Antibody Fv designs against a putative protease inhibitor

The target is a putative protease inhibitor from Gammaproteobacteria, possibly one domain of it: MMSIPYADNLKASKFAFQSYAALVLARQQKAPLGALREIWEHRADAASGLPLLQLGVALKTMGDATRGEEAIVLALKTPRIVMSGYGWVITVVHCATTR

The starting Fv, with heavy chain (HC) and light chain (LC) each numbered sequentially: VH: DVQLQESGPSLVKPSQTLSLTCSVTGDSITSGYWSWIRKFPGNRLEYMGYVDIDGDASYNPSLKSRISITRDTSKNQYYLDLNSVTTEDTATYYCANSSFSYWGQGTLVTVSA VL: DIVLTQSPATLSVTPGNSVSLSCRASQSVQVFLHWYQQKSHESPRLLIKYVDILVSGIPSRFSGSGSGTDFTLSINSVETEDFGMYFCQQQYGTVYTFGGGTKLEIK

Predicted starting complex, target first:
């Protein structure tokens, strides 16, 4: 049976949205470090390197270079993630499709 | 530099509540997540849970009905309460930050009649 | 829970020789696998994070490799201060778990 990682998909989408928002707000100096660090604690939810890179830049921009650099390094180690450029992973329930 | 120090009783009787304190210096406990870990005789480590930036806790499901992790931001301390202990809860208890890069020195708690 | 199985349970080595310690996960933990050293009467010390990133201040004779479910900690030219317990830990699942440990002892 092909399982559908629905909960993982929602967590990955949330992380991607939060990381993008973190970058946007950090560029305006409006991203509090506490909020960025909260997102960072959920880094295992990332489905691709892009959200991690965005969060890493946001962290560095707001003054947490240590976590920021760790996020960037982790982003580079996450090369097998689904479709780049998407903040979402869309899962379709199909028993006939395999990878 | 961040330091963590566990404190509390070294002996607890079965059925009682084990209560420990972790005192944190060199960082604010509102700046990240803070964890409890224990090491049983025989070197088995168990992650117990954490308190988050908002003061909300998350627990290992194996302990969920018995465990409470709380904090006091004015004292820069966080706490472990483990209810209804048995001799199988005898362990060395550690506090640690979320990355596990800083650990307390550990405190042995023996549960014995 | 994600189970981490470390092998061997005990590894005896003469200083100067190299060793490898195994950690196998019951399901993929991707790159969220970390290694700790614990000497007698000390707290665990983080050695390697995210499979292969050496923590600042840890000697370069330590290295990590692997991915997904199979991971290795390597110590090139073991020194006398390296004897003790080694644990792997995963931070991918909703509950963090540790391996059962490998004791590195003098042969």

All structures and binding changes here are computed predictions, not laboratory measurements.

Is LC Y50V predicted to be beneficial, detrimental or neutral? Strongly detrimental. In the parent sequence, this CDR-L2 tyrosine hydrogen-bonds to target R43 and E70 and lies against E70, L74 and K77. Valine has neither the reach nor the hydroxyl, which may be why the variant cannot be placed reliably on the target. Tyrosine stays.

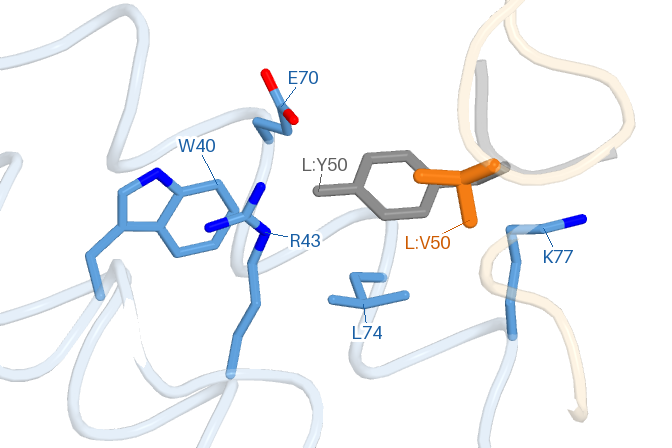
LC Y50V overlaid on the parent's pose near target R43, E70, L74 and K77, with the old side chain gray, the new one orange and target residues blue. The close-ups each come from a single predicted structure, whose polar contacts are dashed; some don't hold up in repeat predictions, and the text doesn't count them.

In which direction does LC I53S push predicted binding? Nowhere; it stays about level. The CDR-L2 isoleucine rests against target V73 and K77, whereas serine hydrogen-bonds to K77. Elsewhere, the HC S31 backbone gains a hydrogen bond to target R37, and HC Y33 loses one to target H42. The exchanges seem to cancel, and the parent sequence is kept.

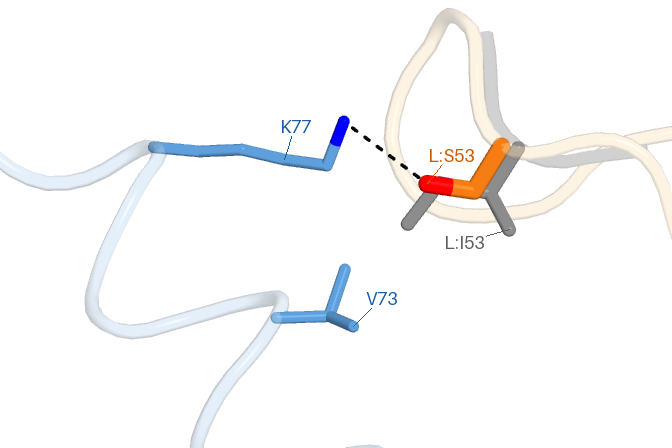
LC I53S beside target V73 and K77.

Is the LC D52E variant expected to be a stronger binder? No, a much weaker one. The CDR-L2 aspartate forms a salt bridge with target K77, and with glutamate no dependable complex emerges. Since the charge is unchanged, the extra methylene may be more than this spot can accommodate. Aspartate stays.

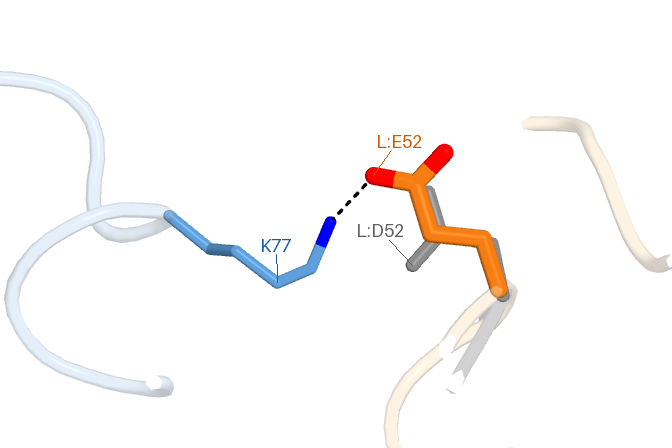
LC D52E beside target K77.

Would HC Y33R/S101D with LC I53S help, hurt or do nothing? The prediction is that it helps. In CDR-H1, HC Y33 hydrogen-bonds to target E38 and H42; arginine instead forms salt bridges with E38 and E41, a natural match for this acidic stretch of helix. HC position 101 has no persistent contact before or after, LC S53 again bonds to target K77, and HC S98 gains a hydrogen bond to target R67. The arginine is a plausible contributor, but it is not tested alone. All three substitutions enter the parent sequence.

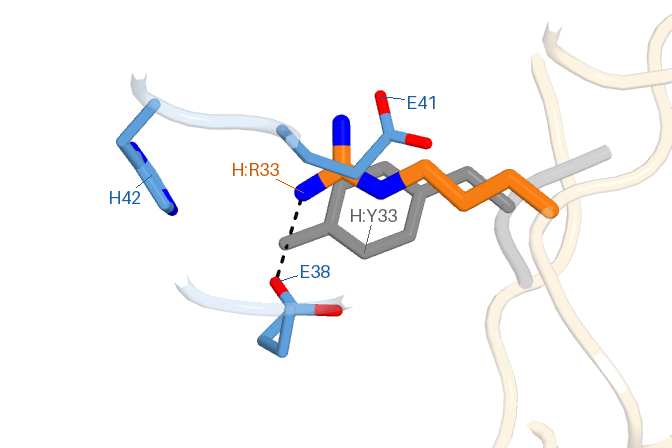
HC Y33R with target E38, E41 and H42.

Which way does HC I53K move modelled binding? Upward. The CDR-H2 isoleucine touches target G34, and lysine reaches E38 as well. HC D52 no longer sits close to the like-charged E38, and HC S99 settles against target W40 and R67. No salt bridge to the lysine appears, but a positive charge probably eases the meeting of an acidic loop with an acidic patch. The lysine is carried forward.

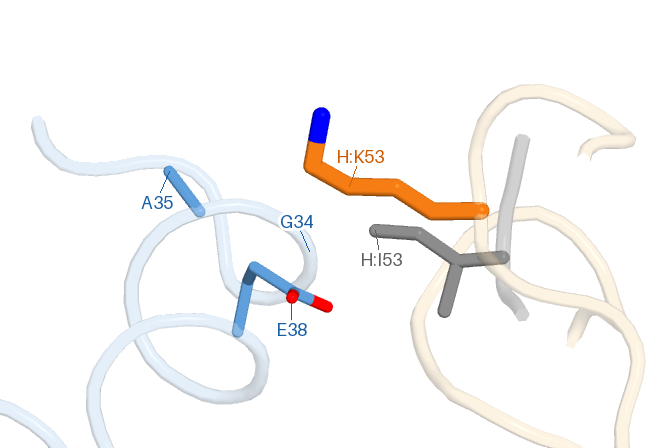
HC I53K near target G34, A35 and E38.

Does HC D27S with LC Y50V/Y96W make a stronger predicted binder? No, a far weaker one, with no trustworthy binding arrangement. The design removes the salt bridge from HC D27 to target R37, gives up the broad contacts of LC Y50, and enlarges LC Y96, which only grazes target E41 and R43. Y50V was very damaging alone and could account for this, so the other two cannot be judged here. None is kept.

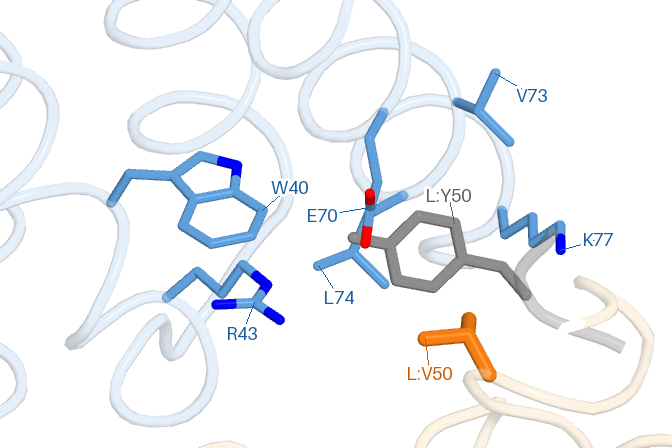
LC Y50V among target W40, R43, E70, V73, L74 and K77.

Is LC Y96W alone computed to be a gain, a loss or neither? A loss. In CDR-L3, tryptophan brushes target E41 and no longer reaches R43. Meanwhile, HC D27 and S31 lose side-chain bonds to target R37, HC S98 loses its bond to R67, and HC D52 moves near E38 again. The bulkier ring may shift how the heavy chain sits. Tyrosine stays.

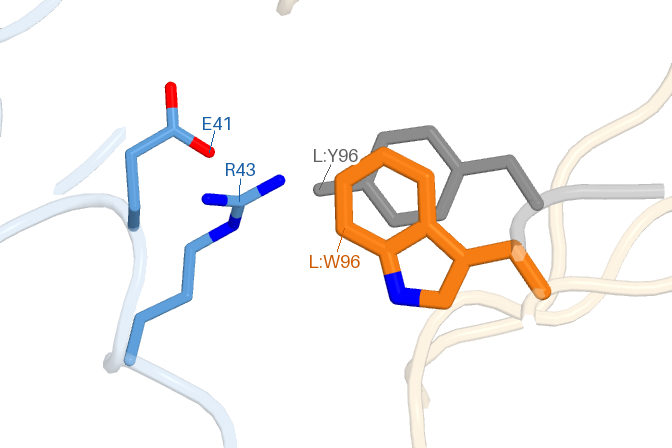
LC Y96W near target E41 and R43.

Where does HC S31I/R33P with LC S53R take predicted binding? Steeply downward, leaving no credible model of the complex. In the parent sequence, HC S31 hydrogen-bonds to target R37, HC R33 pairs with E38 and E41, and LC S53 bonds to K77. Isoleucine lacks the hydroxyl, proline lacks the charge and constrains the backbone, and arginine would face a positive lysine. Any of these could contribute, and all are discarded.

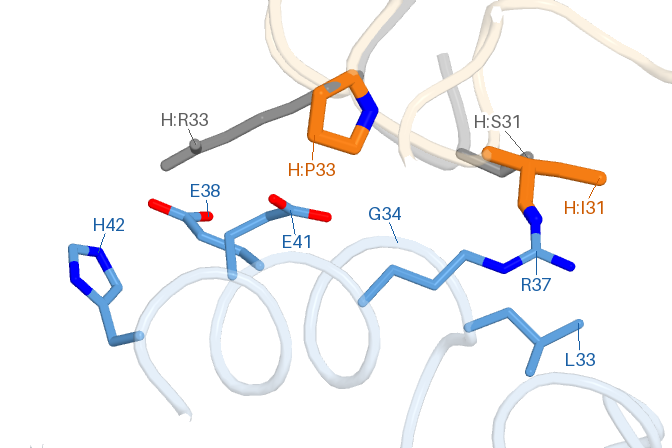
HC R33P and S31I near target R37, E38, E41 and H42.

Should the HC D101G variant bind more tightly? No, it is predicted to be weaker. This CDR-H3 aspartate only skims target T66, and glycine has no lasting contact, so direct interactions explain little. HC D27 and S31 lose side-chain bonds to target R37, and HC S99 leaves W40, perhaps because glycine loosens the loop. Aspartate stays.

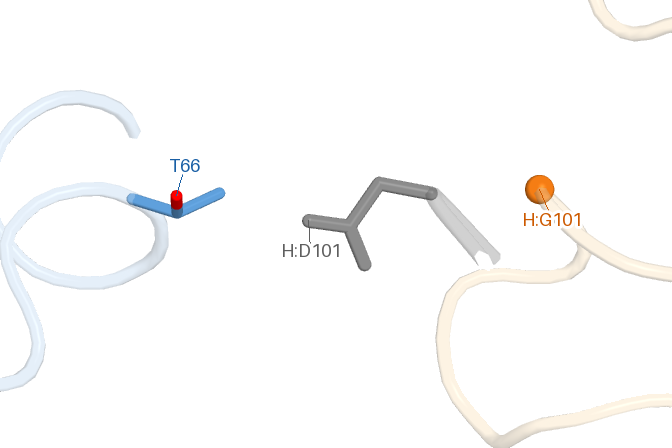
HC D101G near target T66.

Is HC S31A/N97R with LC S53A favorable, unfavorable or neutral? Unfavorable, by prediction. HC A31 keeps the backbone hydrogen bond to target R37 but loses the side-chain one. HC N97 hardly meets target R67, while arginine brings a positive charge close to both R37 and R67. LC A53 gives up the bond to target K77 and just brushes V73. Repulsion and lost hydrogen bonds may share the blame, and the parent sequence stands.

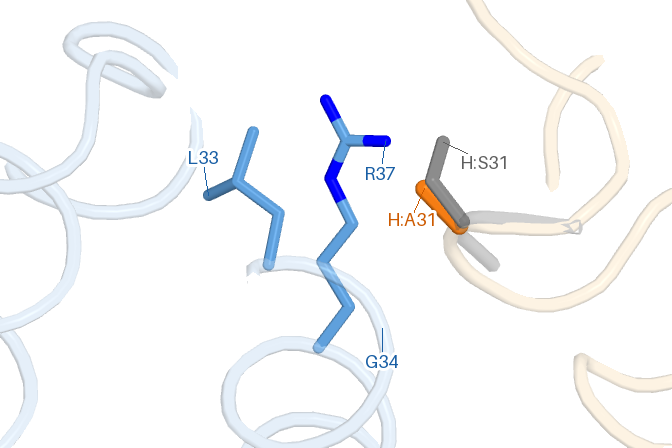
HC S31A near target L33, G34 and R37.

In which direction does HC S99Y with LC K49F/Q91W push modelled binding? Sharply downward. HC Y99 lies against target W40 and R67, as serine does. Framework residue LC 49 trades its salt bridge with target E70 for nonpolar contact with E70 and V73, and LC 91 trades a hydrogen bond to target R43 for simple contact. HC S98 also loses its bonds to target E41 and R67. Despite a new salt bridge from HC D101 to target R67, these aromatic rings together seem a poor replacement for polar partners. They are not kept.

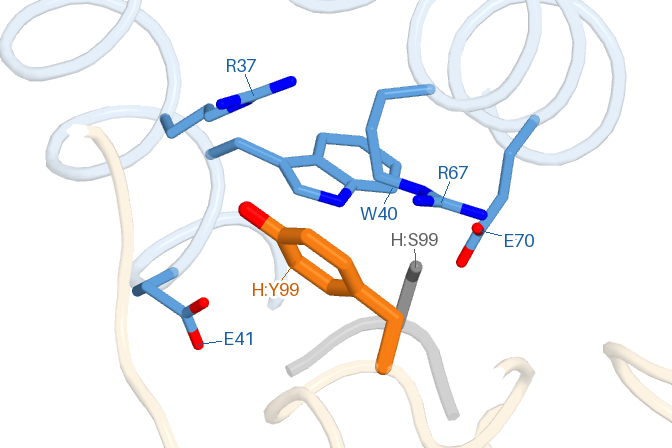
HC S99Y among target R37, W40, E41, R67 and E70.

Is the HC S99T variant a stronger binder in the model? Yes, stronger. Threonine preserves this CDR-H3 position's contacts with target W40 and R67 and adds T66. Its extra methyl probably fills a little space while leaving the hydroxyl available. It joins the parent sequence.

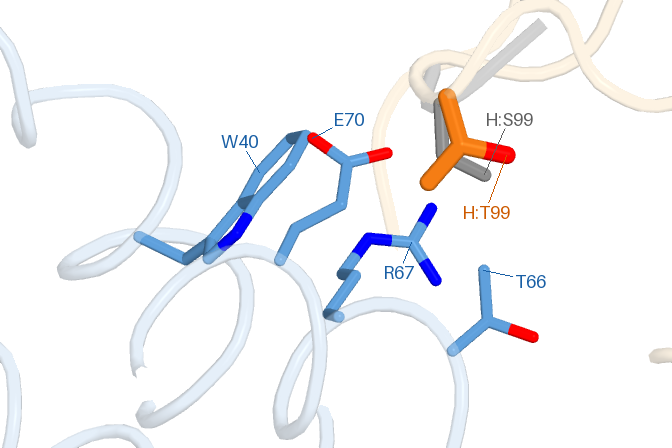
HC S99T among target W40, T66, R67 and E70.

Would LC T94S be beneficial, detrimental or neutral? It is predicted to be neutral. Neither side chain at this CDR-L3 position makes sustained contact with the target, so the missing methyl apparently matters little. Threonine is retained.

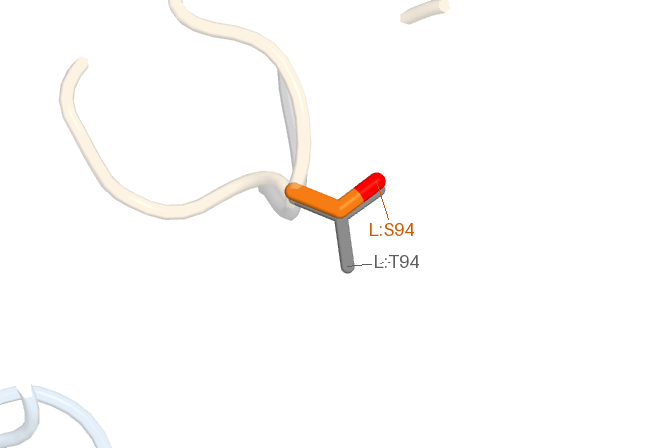
LC T94S, with no target residue near enough to be drawn.

Which way does HC K53I/T99S with LC H34R shift computed binding? Downward. HC 53 touches target G34 with either side chain, but HC S99 lacks the threonine's contacts with W40, T66 and R67. In CDR-L1, LC H34 has no regular target partner, while arginine forms a salt bridge with E70 and approaches the like-charged R43. HC D27 also loses its bridge to target R37. Undoing two earlier gains is a likely cause, and the design is set aside.

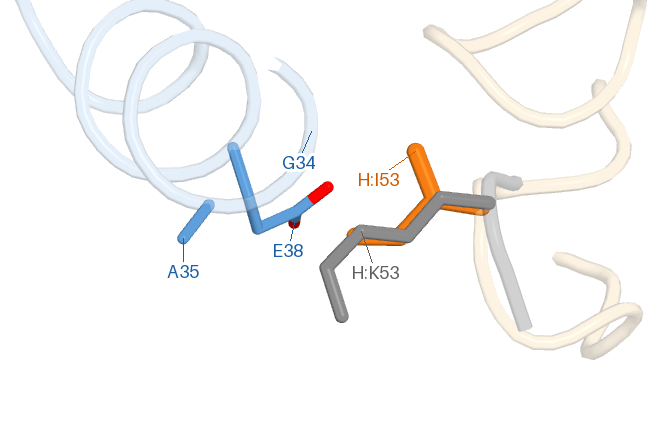
HC K53I near target G34, A35 and E38.

Does LC H34R alone give a stronger predicted binder? No, it binds about as well. The arginine again pairs with target E70 while sitting close to R43, so attraction and repulsion may offset each other. This points to the HC reversions as the source of the preceding loss. Histidine stays.

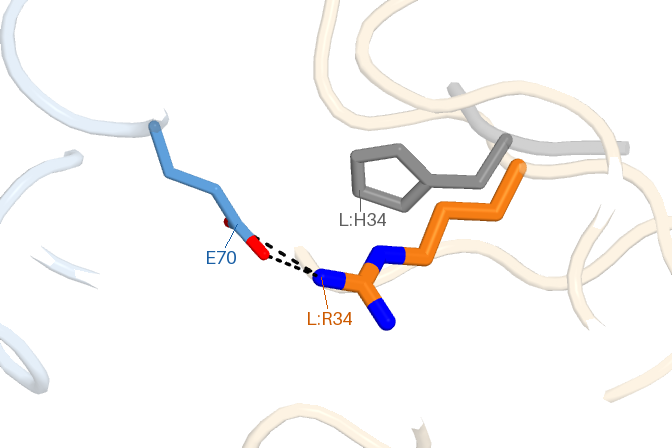
LC H34R beside target E70.

Is HC D27Y expected to help, hurt or change nothing? It hurts badly. The CDR-H1 aspartate forms a salt bridge with target R37. Tyrosine lies along R37 and hydrogen-bonds to it and to R67, but has no charge, and the HC S31 backbone loses its bond to R37. A compact anion seems to suit this basic patch much better than a large neutral ring. Aspartate stays.

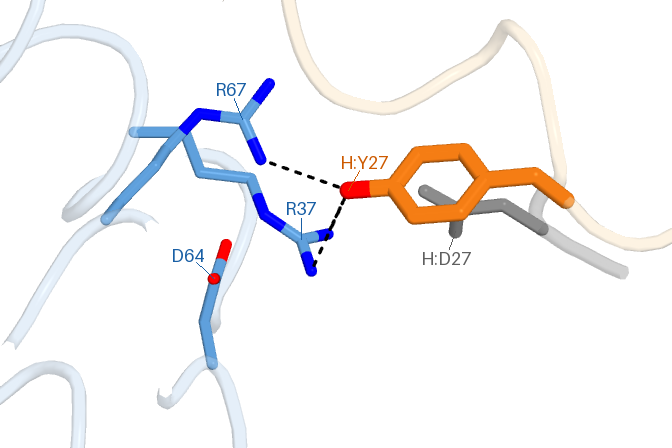
HC D27Y near target R37, D64 and R67.

In which direction does LC Y50F push predicted binding? Downward. Phenylalanine still rests against target E70, L74 and K77 and makes a backbone hydrogen bond to K77, but the bonds to R43 and E70 and the contact with V73 are gone. Taken with the larger loss for valine, this suggests that both ring and hydroxyl count. Tyrosine stays.

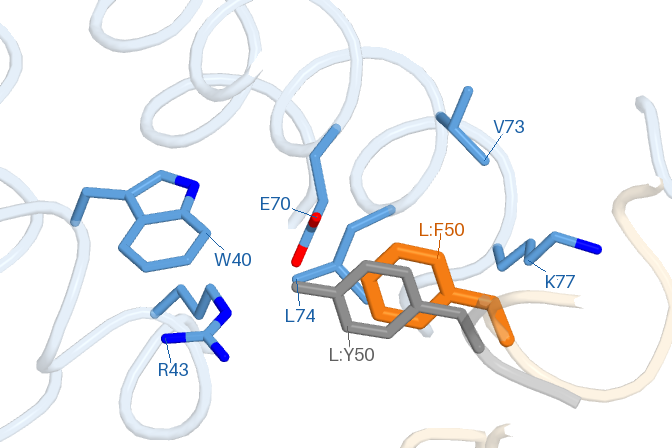
LC Y50F among target W40, R43, E70, V73, L74 and K77.

Is the LC F32Y variant modelled as a stronger binder? No, it is weaker. The CDR-L1 phenylalanine nestles against target R43, A44 and L74. Tyrosine keeps A44 and L74 but swaps close packing with R43 for a hydrogen bond to its backbone, and LC Y50 loses contact with target V73. Fitting in the hydroxyl may disturb the neighboring rings. Phenylalanine stays.

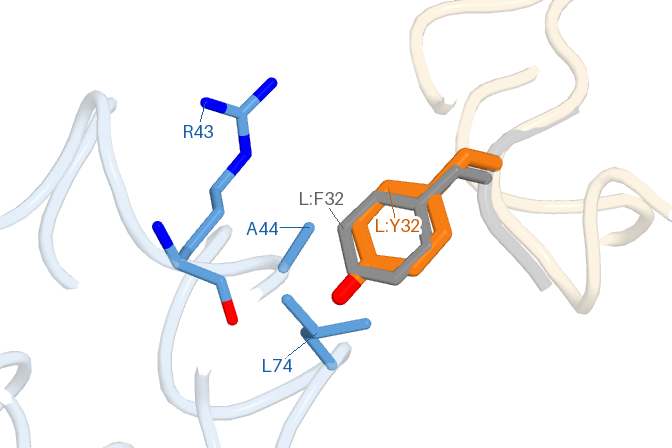
LC F32Y with target R43, A44 and L74.

The best design overall carries HC Y33R/I53K/S99T/S101D and LC I53S. Its interface is modelled with confidence, and it is predicted to bind far better than the starting Fv.

Its sequence is: VH: DVQLQESGPSLVKPSQTLSLTCSVTGDSITSGRWSWIRKFPGNRLEYMGYVDKDGDASYNPSLKSRISITRDTSKNQYYLDLNSVTTEDTATYYCANSTFDYWGQGTLVTVSA VL: DIVLTQSPATLSVTPGNSVSLSCRASQSVQVFLHWYQQKSHESPRLLIKYVDSLVSGIPSRFSGSGSGTDFTLSINSVETEDFGMYFCQQQYGTVYTFGGGTKLEIK

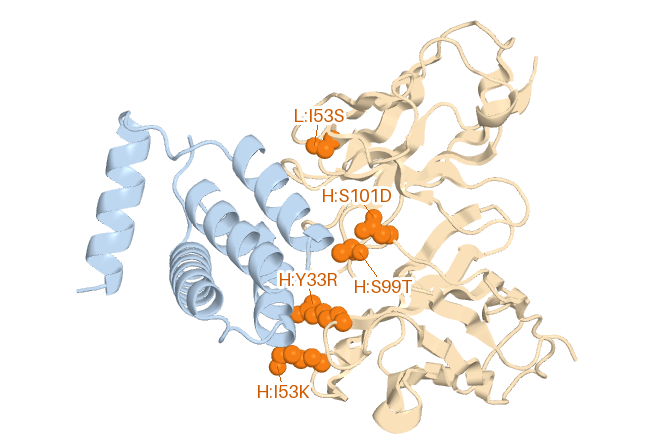
The whole final complex, with the target pale blue, the binder pale orange and side chains that differ from the start as orange spheres.

What does this target want from a binder? The predictions favor matching the charges along its helices. On the heavy chain, that means aspartate at HC 27 and serine at HC 31 for target R37, arginine at HC 33 for E38 and E41, and lysine at HC 53 near G34 and E38. In CDR-H3, they favor small hydroxyl-bearing residues, with HC S98 bonding to target E41 and R67 and HC T99 fitting against W40, T66 and R67. HC D101 is preferred to glycine, although it lies near the like-charged target E70.

On the light chain, the predictions favor tyrosine at LC 50, spanning target R43, E70, V73, L74 and K77, a short aspartate at LC 52 for K77, and phenylalanine at LC 32 against R43, A44 and L74. LC K49 and Q91 supply polar partners for target E70 and R43, though neither is tested alone. LC 34, 53 and 94 tolerate the single substitutions tried.

The predictions argue against replacing charged or polar partners with bulky rings, enlarging LC 96, and probably placing a positive charge between target R37 and R67. Even a conservative substitution or an added hydrogen bond can lower predicted binding, so each needs to be weighed against what it displaces.